# A nanobody against 4-carboxymuconolactone decarboxylase

The surface this nanobody covered on 4-carboxymuconolactone decarboxylase from Propionibacteriaceae was mostly helical: a stretch near the N-terminus, a nearby cluster of aromatic and sulfur-containing side chains, and a charged edge. All structures and outcomes here were computed by a model, and none was tested in the lab.

Target: MTNRINIHKTNKLGIAAVLGMEAYNRRGMDAGLKELVVLRASLLNDCRYCIAMHRRDATKRGETAERLDAVADWPQHRELFTPAEQVALEFTDAVTRIHGEESVPDELYDRVQAAFGEAGTGHLLLTIATINVWNRLAISTRMDPATLEP

Starting nanobody: DVQLVESGGGLVQPGGSLRLSCAASGRTSSIFIMGWFRQAPGKEREFVVAIIINGSTLDAVSLEGRFTISRDNAKNTVYLQINSLRPEDTAVYYCASADYVPPGGYYDAGDYEYWGQGTLVTVSS

Predicted starting complex, target first:
Amino acid sequence: MTNRINIHKTNKLGIAAVLGMEAYNRRGMDAGLKELVVLRASLLNDCRYCIAMHRRDATKRGETAERLDAVADWPQHRELFTPAEQVALEFTDAVTRIHGEESVPDELYDRVQAAFGEAGTGHLLLTIATINVWNRLAISTRMDPATLEP
Amino acid sequence: DVQLVESGGGLVQPGGSLRLSCAASGRTSSIFIMGWFRQAPGKEREFVVAIIINGSTLDAVSLEGRFTISRDNAKNTVYLQINSLRPEDTAVYYCASADYVPPGGYYDAGDYEYWGQGTLVTVSS
């Protein structure tokens, strides 16, 4: 067994800074949309702790199991998501998989900006970046989904 | 250890406002997060709002921004401002703190370490 640090105990001020980004993001983004985005990014990174946490939280907010299950392969279930949600999920895929300068094509970026506007595009981008930070911390420190409170 | 004492509860009319206080004493320098929870009759304790050591605040989306937390570091006291009070806000309000909360546990009562005795808020119908 390998023990890794509990970064939430060892680096409290750093964690508080990341939570400050999350608090900003919560004010600028529809809560239902945010839940789809953070779940999708967590699925793409295969962050088991984050997947469990975000499914739990979305369910508590009243999200259906049907829509949550569909996030994993959302292009096969487009009818379950609004046009704005589809654009946000596509952007989440591109930004999460970022590798090189062509990772977010102009065509996609323009659709995101048309759907969300200048400030909304920034809020969405920051939300995606922030969940990717959480995913990296959880995976790198091997956070155990079994420790998650119901 | 940390001791928490709430005050400011009482009877208010619908549409009114109330400010609750929570004074912390003891080993307060270790506190990472302080928050407010509430428990209505026959219901489970639910998260209202919290403030983190860097001043960032977290609030329950379902409460529509009517609940605001603030902090006076000189007095080791946090405040809960409740606006536009409704009869469904009737509950015992609890202050809670933790030196550590696991990820995703910021909203869960089970992850907070220290609790006050609660203060009753009654909103007349």
């Amino acid at each position: 067994m390998t023990n890794r640090i509990n970064i939430h105990k060892t680096n409290k001020l750093g964690i508080a800074a990341v939570l400050g980004m999350e608090a900003y993001n919560r004010r600028g983004m529809d809560a239902g949309l945010k839940e789809l985005v953070v779940l999708r990014a967590s699925l793409l990174n295969d962050c088991r702790y984050c997947i469990a946490m975000h499914r739990r939280d979305a369910t508590k907010r009243g999200e259906t199991a049907e829509r949550l299950d569909a996030v994993a392969d959302w292009p096969q279930h487009r009818e379950l998501f609004t046009p704005a949600e589809q654009v946000a999920l596509e952007f989440t895929d591109a930004v999460t998989r970022i590798h090189g300068e062509e990772s977010v094509p102009d065509e996609l970026y323009d659709r995101v900006q048309a759907a969300f506007g200048e400030a909304g595009t920034g809020h969405l981008l920051l939300t995606i970046a922030t969940i990717n930070v959480w995913n990296r911390l959880a995976i790198s420190t091997r956070m155990d989904p079994a420790t998650l409170e119901p | 250890d940390v001791q928490l004492v709430e005050s400011g509860g009482g009877l208010v009319q619908p549409g009114g406002s109330l400010r609750l206080s929570c004074a912390a004493s003891g080993r307060t320098s270790s506190i990472f997060i302080m928050g407010w929870f509430r428990q209505a009759p026959g219901k489970e304790r639910e998260f209202v709002v919290a403030i983190i050591i860097n001043g960032s605040t977290l609030d329950a989306v379902s409460l529509e921004g009517r609940f605001t937390i603030s902090r006076d570091n000189a007095k080791n006291t946090v405040y809960l401002q409740i606006n536009s009070l409704r009869p469904e806000d009737t509950a015992v309000y609890y202050c809670a703190s933790a030196d550590y909360v696991p990820p995703g546990g910021y909203y869960d009562a089970g992850d907070y370490e220290y609790w006050g005795q609660g203060t009753l808020v009654t909103v007349s119908s």

Numbering runs sequentially along each chain rather than following an antibody scheme. Substitutions were always in the binder, and their contact partners were target residues.

## CDR3 along Leu19 and Tyr49

The first mutant, Y106E, replaced a CDR3 tyrosine that rested on the target's Leu19. It scored about level with the start and was not kept. Glutamate still reached Leu19, though the binder's Gly104 lost its backbone hydrogen bond to Arg56. The ring appeared dispensable here.

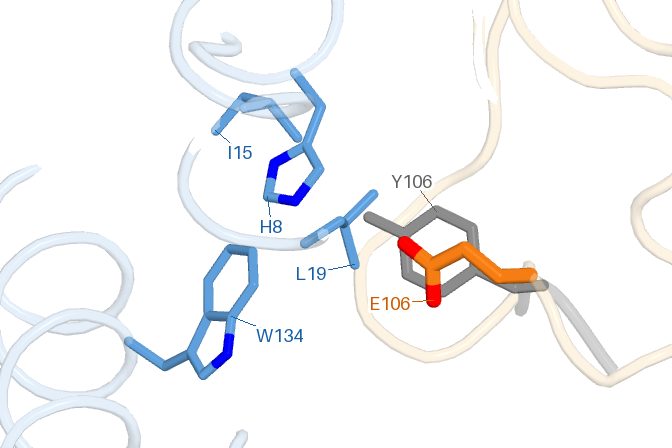
Y106E near target His8, Ile15, Leu19 and Trp134, with the old side chain gray, the new one orange and target residues blue. Each close-up shows one of several predicted models, with close polar atoms joined by dashes; the text counts only contacts that most of the models share.

P103M changed a proline that lay against the target's His8, Tyr49 and Met143 and made a backbone hydrogen bond to Tyr49. Predicted binding was stronger, making this the best design so far. Methionine gave up His8 and the hydrogen bond but added Met53, Trp134 and Ala138. A long, flexible, nonpolar side chain probably filled this hydrophobic pocket better than proline could.

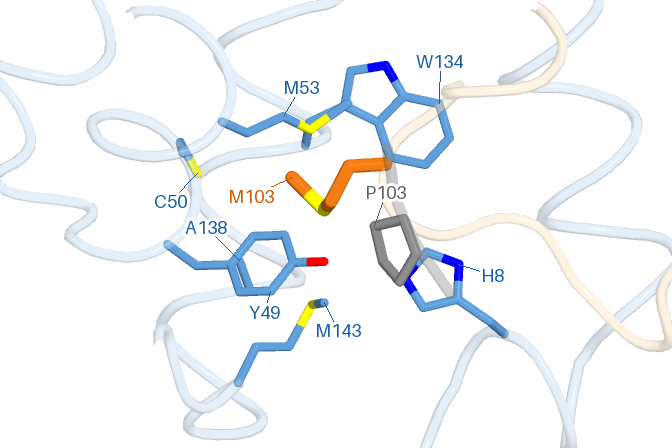
P103M among target His8, Tyr49, Met53, Trp134, Ala138 and Met143.

M103F then put a ring in place of that methionine, and the mutant scored below the best design so far. Phenylalanine gained the target's His8 and Leu137 but left Met53, and the binder's Asp99 lost its backbone hydrogen bond to Lys12. With the loop as it then stood, the rigid ring may have been awkward to seat.

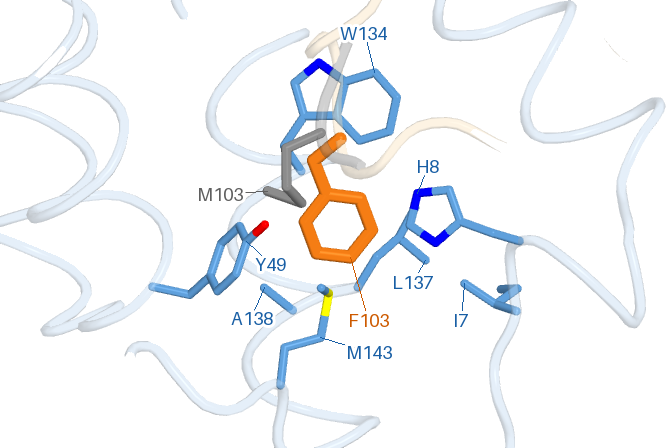
M103F with target His8, Tyr49, Trp134, Leu137, Ala138 and Met143.

## The three loops across the helical face

The next mutant combined F32L, L58I, M103P and G105Q. In CDR1, Phe32 had covered the target's Lys12, Ala16 and Leu19, while Met103 occupied the pocket. Leu58 had only grazed Leu19 and Ala23, and Gly105 had brushed Met53. Predicted binding was far weaker. The model could not place the binder reliably, so new contacts could not be read. Shrinking two hydrophobic side chains at once was a plausible cause.

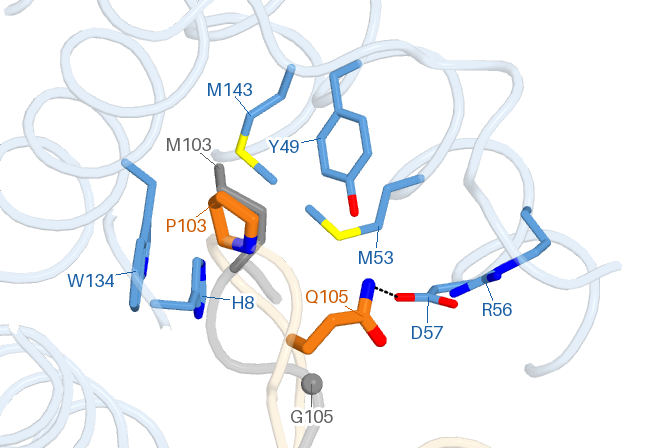
M103P and G105Q near target His8, Tyr49, Met53, Arg56 and Trp134.

N54S, D59N, Y100T and P102L came together. In CDR2, Asn54 had sat on the target's Ala16 and Asp59 had formed a salt bridge with Arg27. In CDR3, Tyr100 had lain on His8 and Lys9, with Pro102 skimming the pocket rim. This mutant scored below the best design so far. Ser54 made only faint contact, Asn59 had no stable partner, and Thr100 kept just His8. Those losses probably outweighed the closer packing of Leu102 on His8, Tyr49 and Met143.

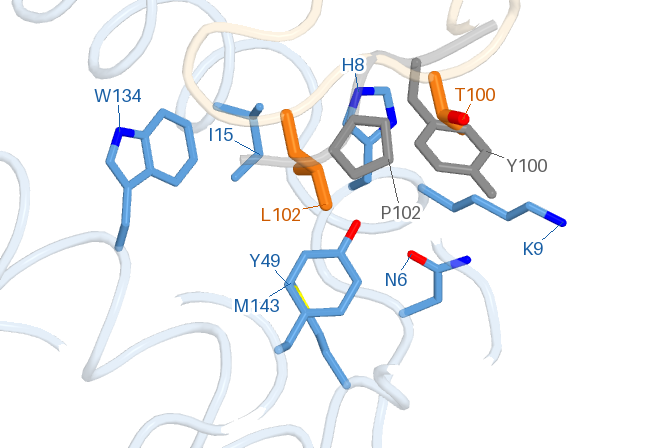
P102L and Y100T near target His8, Lys9, Tyr49 and Met143.

F32G, D99S and G110R altered the ring over the target's Ala16, the residue bonded to Lys12, and a glycine just within reach of Glu149. Predicted binding weakened sharply. Ser99 preserved the backbone bond, but Gly32 hardly met the target, and Arg110 landed beside the positive Arg56 and Lys60. Both lost packing and charge repulsion could have contributed.

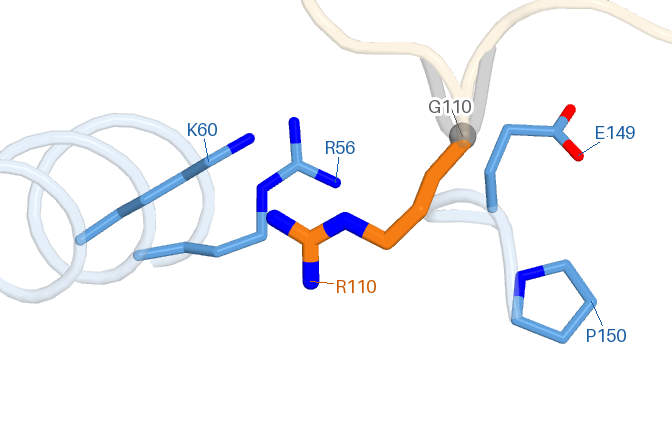
G110R beside target Arg56, Lys60, Glu149 and Pro150.

## The charged edge and the adjoining pocket

Another mutant carried S56T, V101I, P102L and D108Y. Ser56 had no lasting contact, and Val101 and Pro102 only light ones. Asp108 had formed a salt bridge with the target's Arg56 but also sat near the negative Asp57. Predicted binding was stronger, and all four substitutions entered the best design so far.

Thr56 settled on the target's Gly20, Leu102 packed against His8 and Met143, and Ile101 remained peripheral. Tyr108 lay along Arg56, Asp57 and Lys60 and hydrogen bonded to Asp57. A neutral ring with a hydroxyl may suit such mixed charges, since it can pack on long side chains without being repelled, but its share of the gain was not isolated.

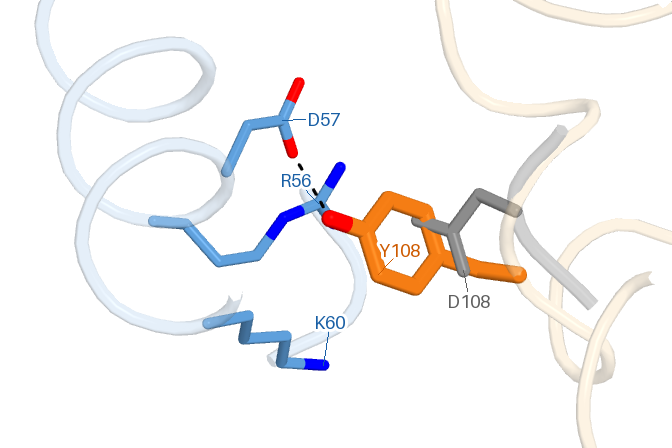
D108Y against target Arg56, Asp57 and Lys60.

M103F was tried again in this background, where methionine touched the target's Tyr49, Cys50, Met53, Trp134 and Met143. This time predicted binding was essentially unchanged, and methionine stayed. Phenylalanine held Tyr49, Met53 and Trp134, reached Ile131, and made backbone hydrogen bonds to His8 and Tyr49, but left Cys50 and Met143. Its fit apparently depended on the surrounding binder residues.

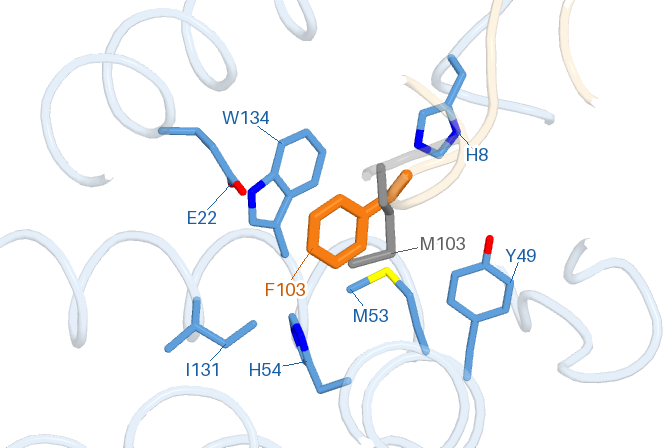
M103F among target His8, Tyr49, Met53, Ile131 and Trp134.

T56F, M103P and Y108D changed the threonine on the target's Gly20, the pocket methionine and the tyrosine on the charged edge. The mutant scored far below the best design so far. Phe56 still touched Gly20, but Pro103 missed Tyr49, Cys50 and Met143, and Asp108 offered only a salt bridge to Lys60. Reduced packing at both CDR3 sites was a likely explanation.

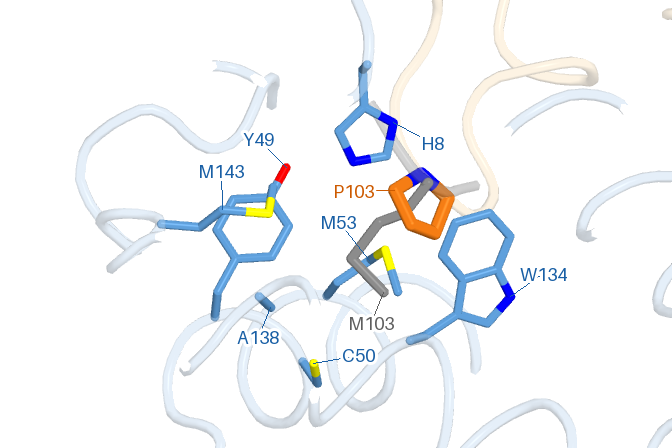
M103P near target His8, Tyr49, Cys50, Met53, Trp134 and Met143.

I101V, Y106R and Y108R followed. Ile101 had grazed the target's His8, Tyr106 had touched Leu19 and hydrogen bonded to Glu22, and Tyr108 had spanned the charged edge. Predicted binding was weaker. Val101 changed little, and Arg106 kept Leu19 while forming a salt bridge with Glu22. Arg108 touched Glu149 but sat close to Arg56 and Lys60, making repulsion the leading suspect.

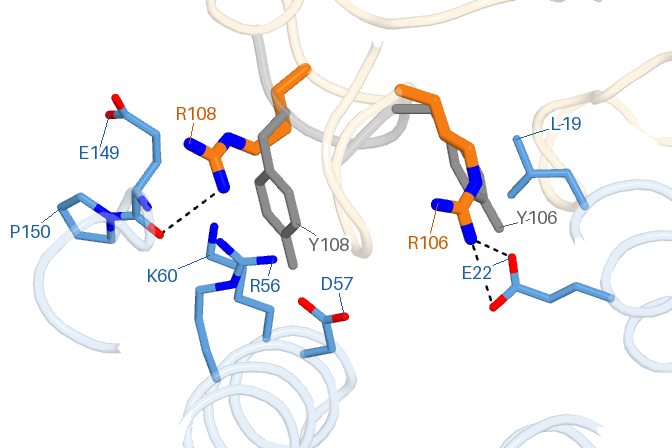
Y108R and Y106R with target Leu19, Glu22, Arg56, Lys60 and Glu149.

## The helix from His8 to Gly20

N54P replaced an asparagine that packed on the target's Ala16 and hydrogen bonded to its backbone. This single substitution scored far below the best design so far. Proline touched Leu13 instead, while the binder's Ile53 came off Lys12 and Leu13, and Thr56 off Gly20. Proline cannot donate a hydrogen bond and restricts the backbone, so it probably disturbed CDR2 as a whole.

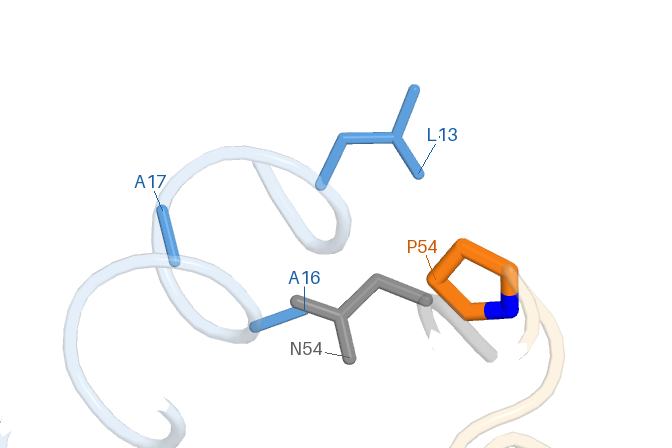
N54P beside target Leu13, Ala16 and Ala17.

F32L, T56F, L102P and Y108D together altered contacts with the target's Lys12, Ala16 and Leu19, with Gly20, with His8 and Met143, and with the charged edge, respectively. Predicted binding was much weaker. Leu32 retained only Leu19, Phe56 stayed on Gly20, Pro102 shifted to Tyr49, and Asp108 faced the like-charged Asp57. The damage may have been spread across several sites.

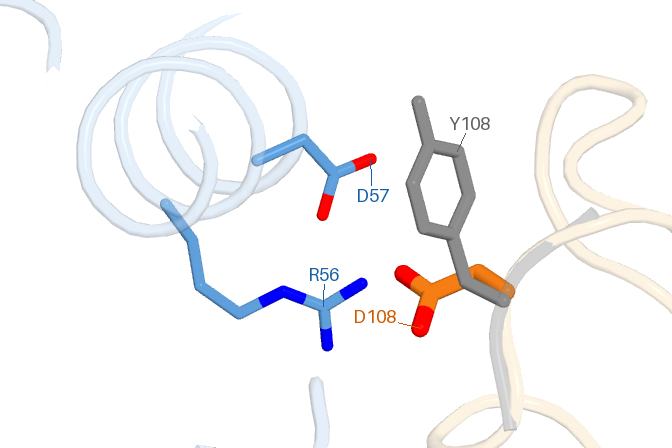
Y108D near target Arg56 and Asp57, with the old binder laid onto the new pose.

Y100N removed the ring lying on the target's His8 and Lys9. The mutant fell far below the best design so far. Asparagine kept His8 and even hydrogen bonded to it, but lost Lys9, and the binder's Asn54, Thr56 and Asp99 also lost contacts along the helix. The broad ring probably steadied the pose in a way that a small polar group could not.

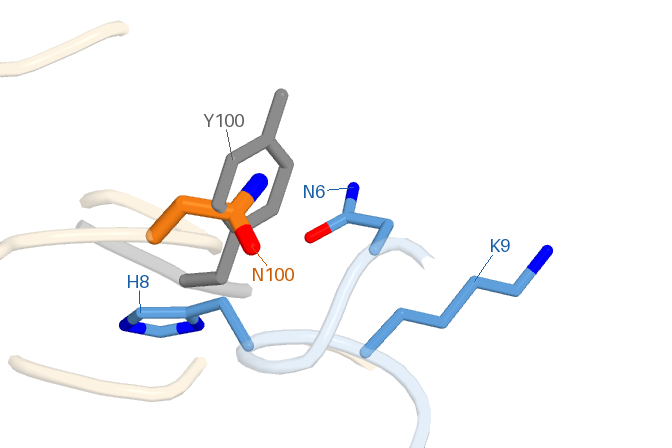
Y100N with target Asn6, His8 and Lys9.

## The CDR3 tip and CDR1

I33A, M103F and Y107G were introduced together. Ile33 had no consistent target contact, Met103 sat in the pocket, and Tyr107 only skimmed Arg26. With stronger predicted binding, this became the best design so far.

Neither Ala33 nor Gly107 held the target. Phe103 packed on Tyr49, Cys50, Met53, Ile131 and Trp134, with backbone hydrogen bonds to His8 and Tyr49. The binder's Gly104 bonded to Arg56, and Tyr108 extended to Glu149 and Pro150, although Tyr106 let go of Leu19 and Glu22. Since M103F alone had made no real difference, the smaller residues may have let CDR3 settle better, an effect the contacts could not establish.

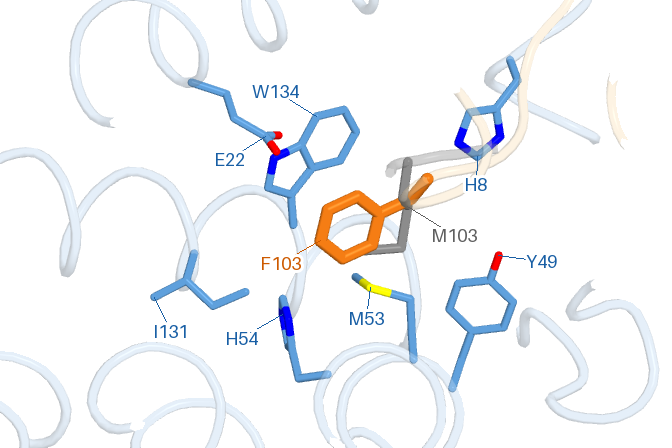
M103F with target His8, Tyr49, Met53, His54, Ile131 and Trp134.

N54I, I101E, F103I and Y108E replaced the asparagine bonded to the target's Ala16, an isoleucine glancing off His8, the pocket ring and the edge tyrosine. Predicted binding was far weaker, and no trustworthy pose emerged. Removing a hydrogen bond donor and two rings while adding two negative charges left several possible causes.

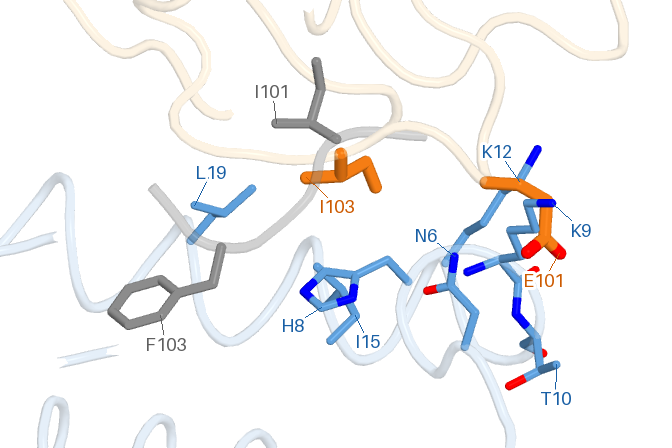
F103I and I101E near target His8, Lys9, Lys12, Ile15 and Leu19, with the mutant laid onto the earlier design's pose.

F32L on its own changed the ring covering the target's Lys12, Ala16 and Leu19. It scored well below the best design so far, a large drop. Leucine merely brushed those residues and Ile15, while the binder's Phe103 lost its backbone hydrogen bonds and its contact with Ile131. Hydrophobicity alone seemed insufficient: the larger, flat ring probably also helped position CDR3.

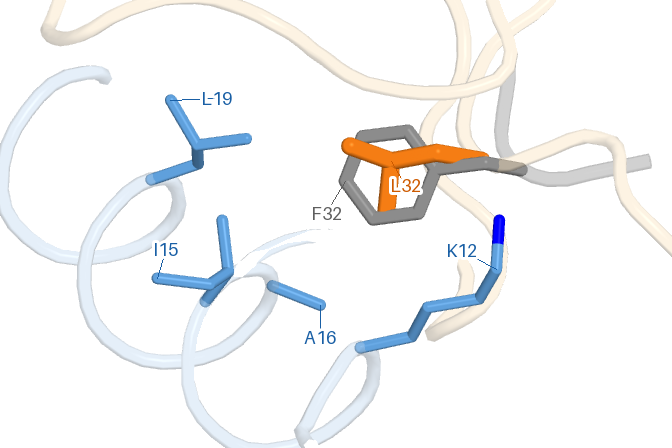
F32L over target Lys12, Ile15, Ala16 and Leu19.

## The interface as a whole

The best design overall carried I33A, S56T, V101I, P102L, P103F, Y107G and D108Y. It scored far above the start, with a confidently modelled interface.

Final nanobody: DVQLVESGGGLVQPGGSLRLSCAASGRTSSIFAMGWFRQAPGKEREFVVAIIINGTTLDAVSLEGRFTISRDNAKNTVYLQINSLRPEDTAVYYCASADYILFGGYGYAGDYEYWGQGTLVTVSS

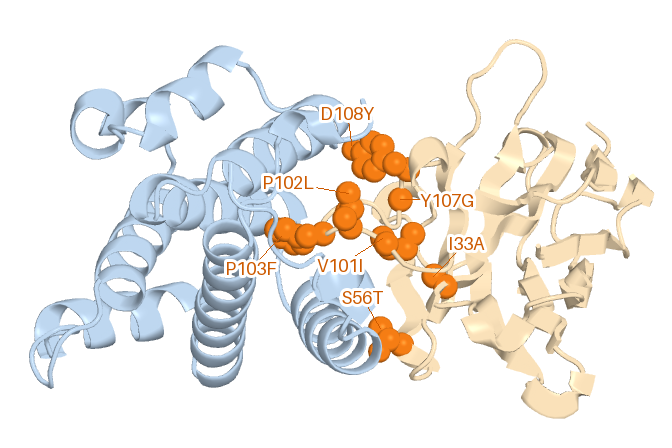
The final complex, with the target pale blue, the binder pale orange and side chains that differ from the start as orange spheres.

Along the target's helical face, the predictions favored the binder's Phe32 over Lys12, Ala16 and Leu19, Tyr100 on His8 and Lys9, and Asn54 bonded to the backbone of Ala16. Single substitutions gave the clearest evidence here, as leucine at 32, asparagine at 100 and proline at 54 each greatly weakened predicted binding.

The target's pocket around Tyr49, Met53 and Trp134 favored a large nonpolar residue at binder position 103, either methionine or, with suitable neighbors, phenylalanine. The edge formed by Arg56, Asp57 and Lys60 appeared to prefer a neutral tyrosine at 108. That evidence came only from combined substitutions, as did the support for Thr56 and Leu102 in the binder. Position 106 tolerated losing its ring.

The predictions argued for avoiding smaller side chains at 32 and 100, proline at 54 or 103 and, more tentatively, either charge at 108 or arginine at 110.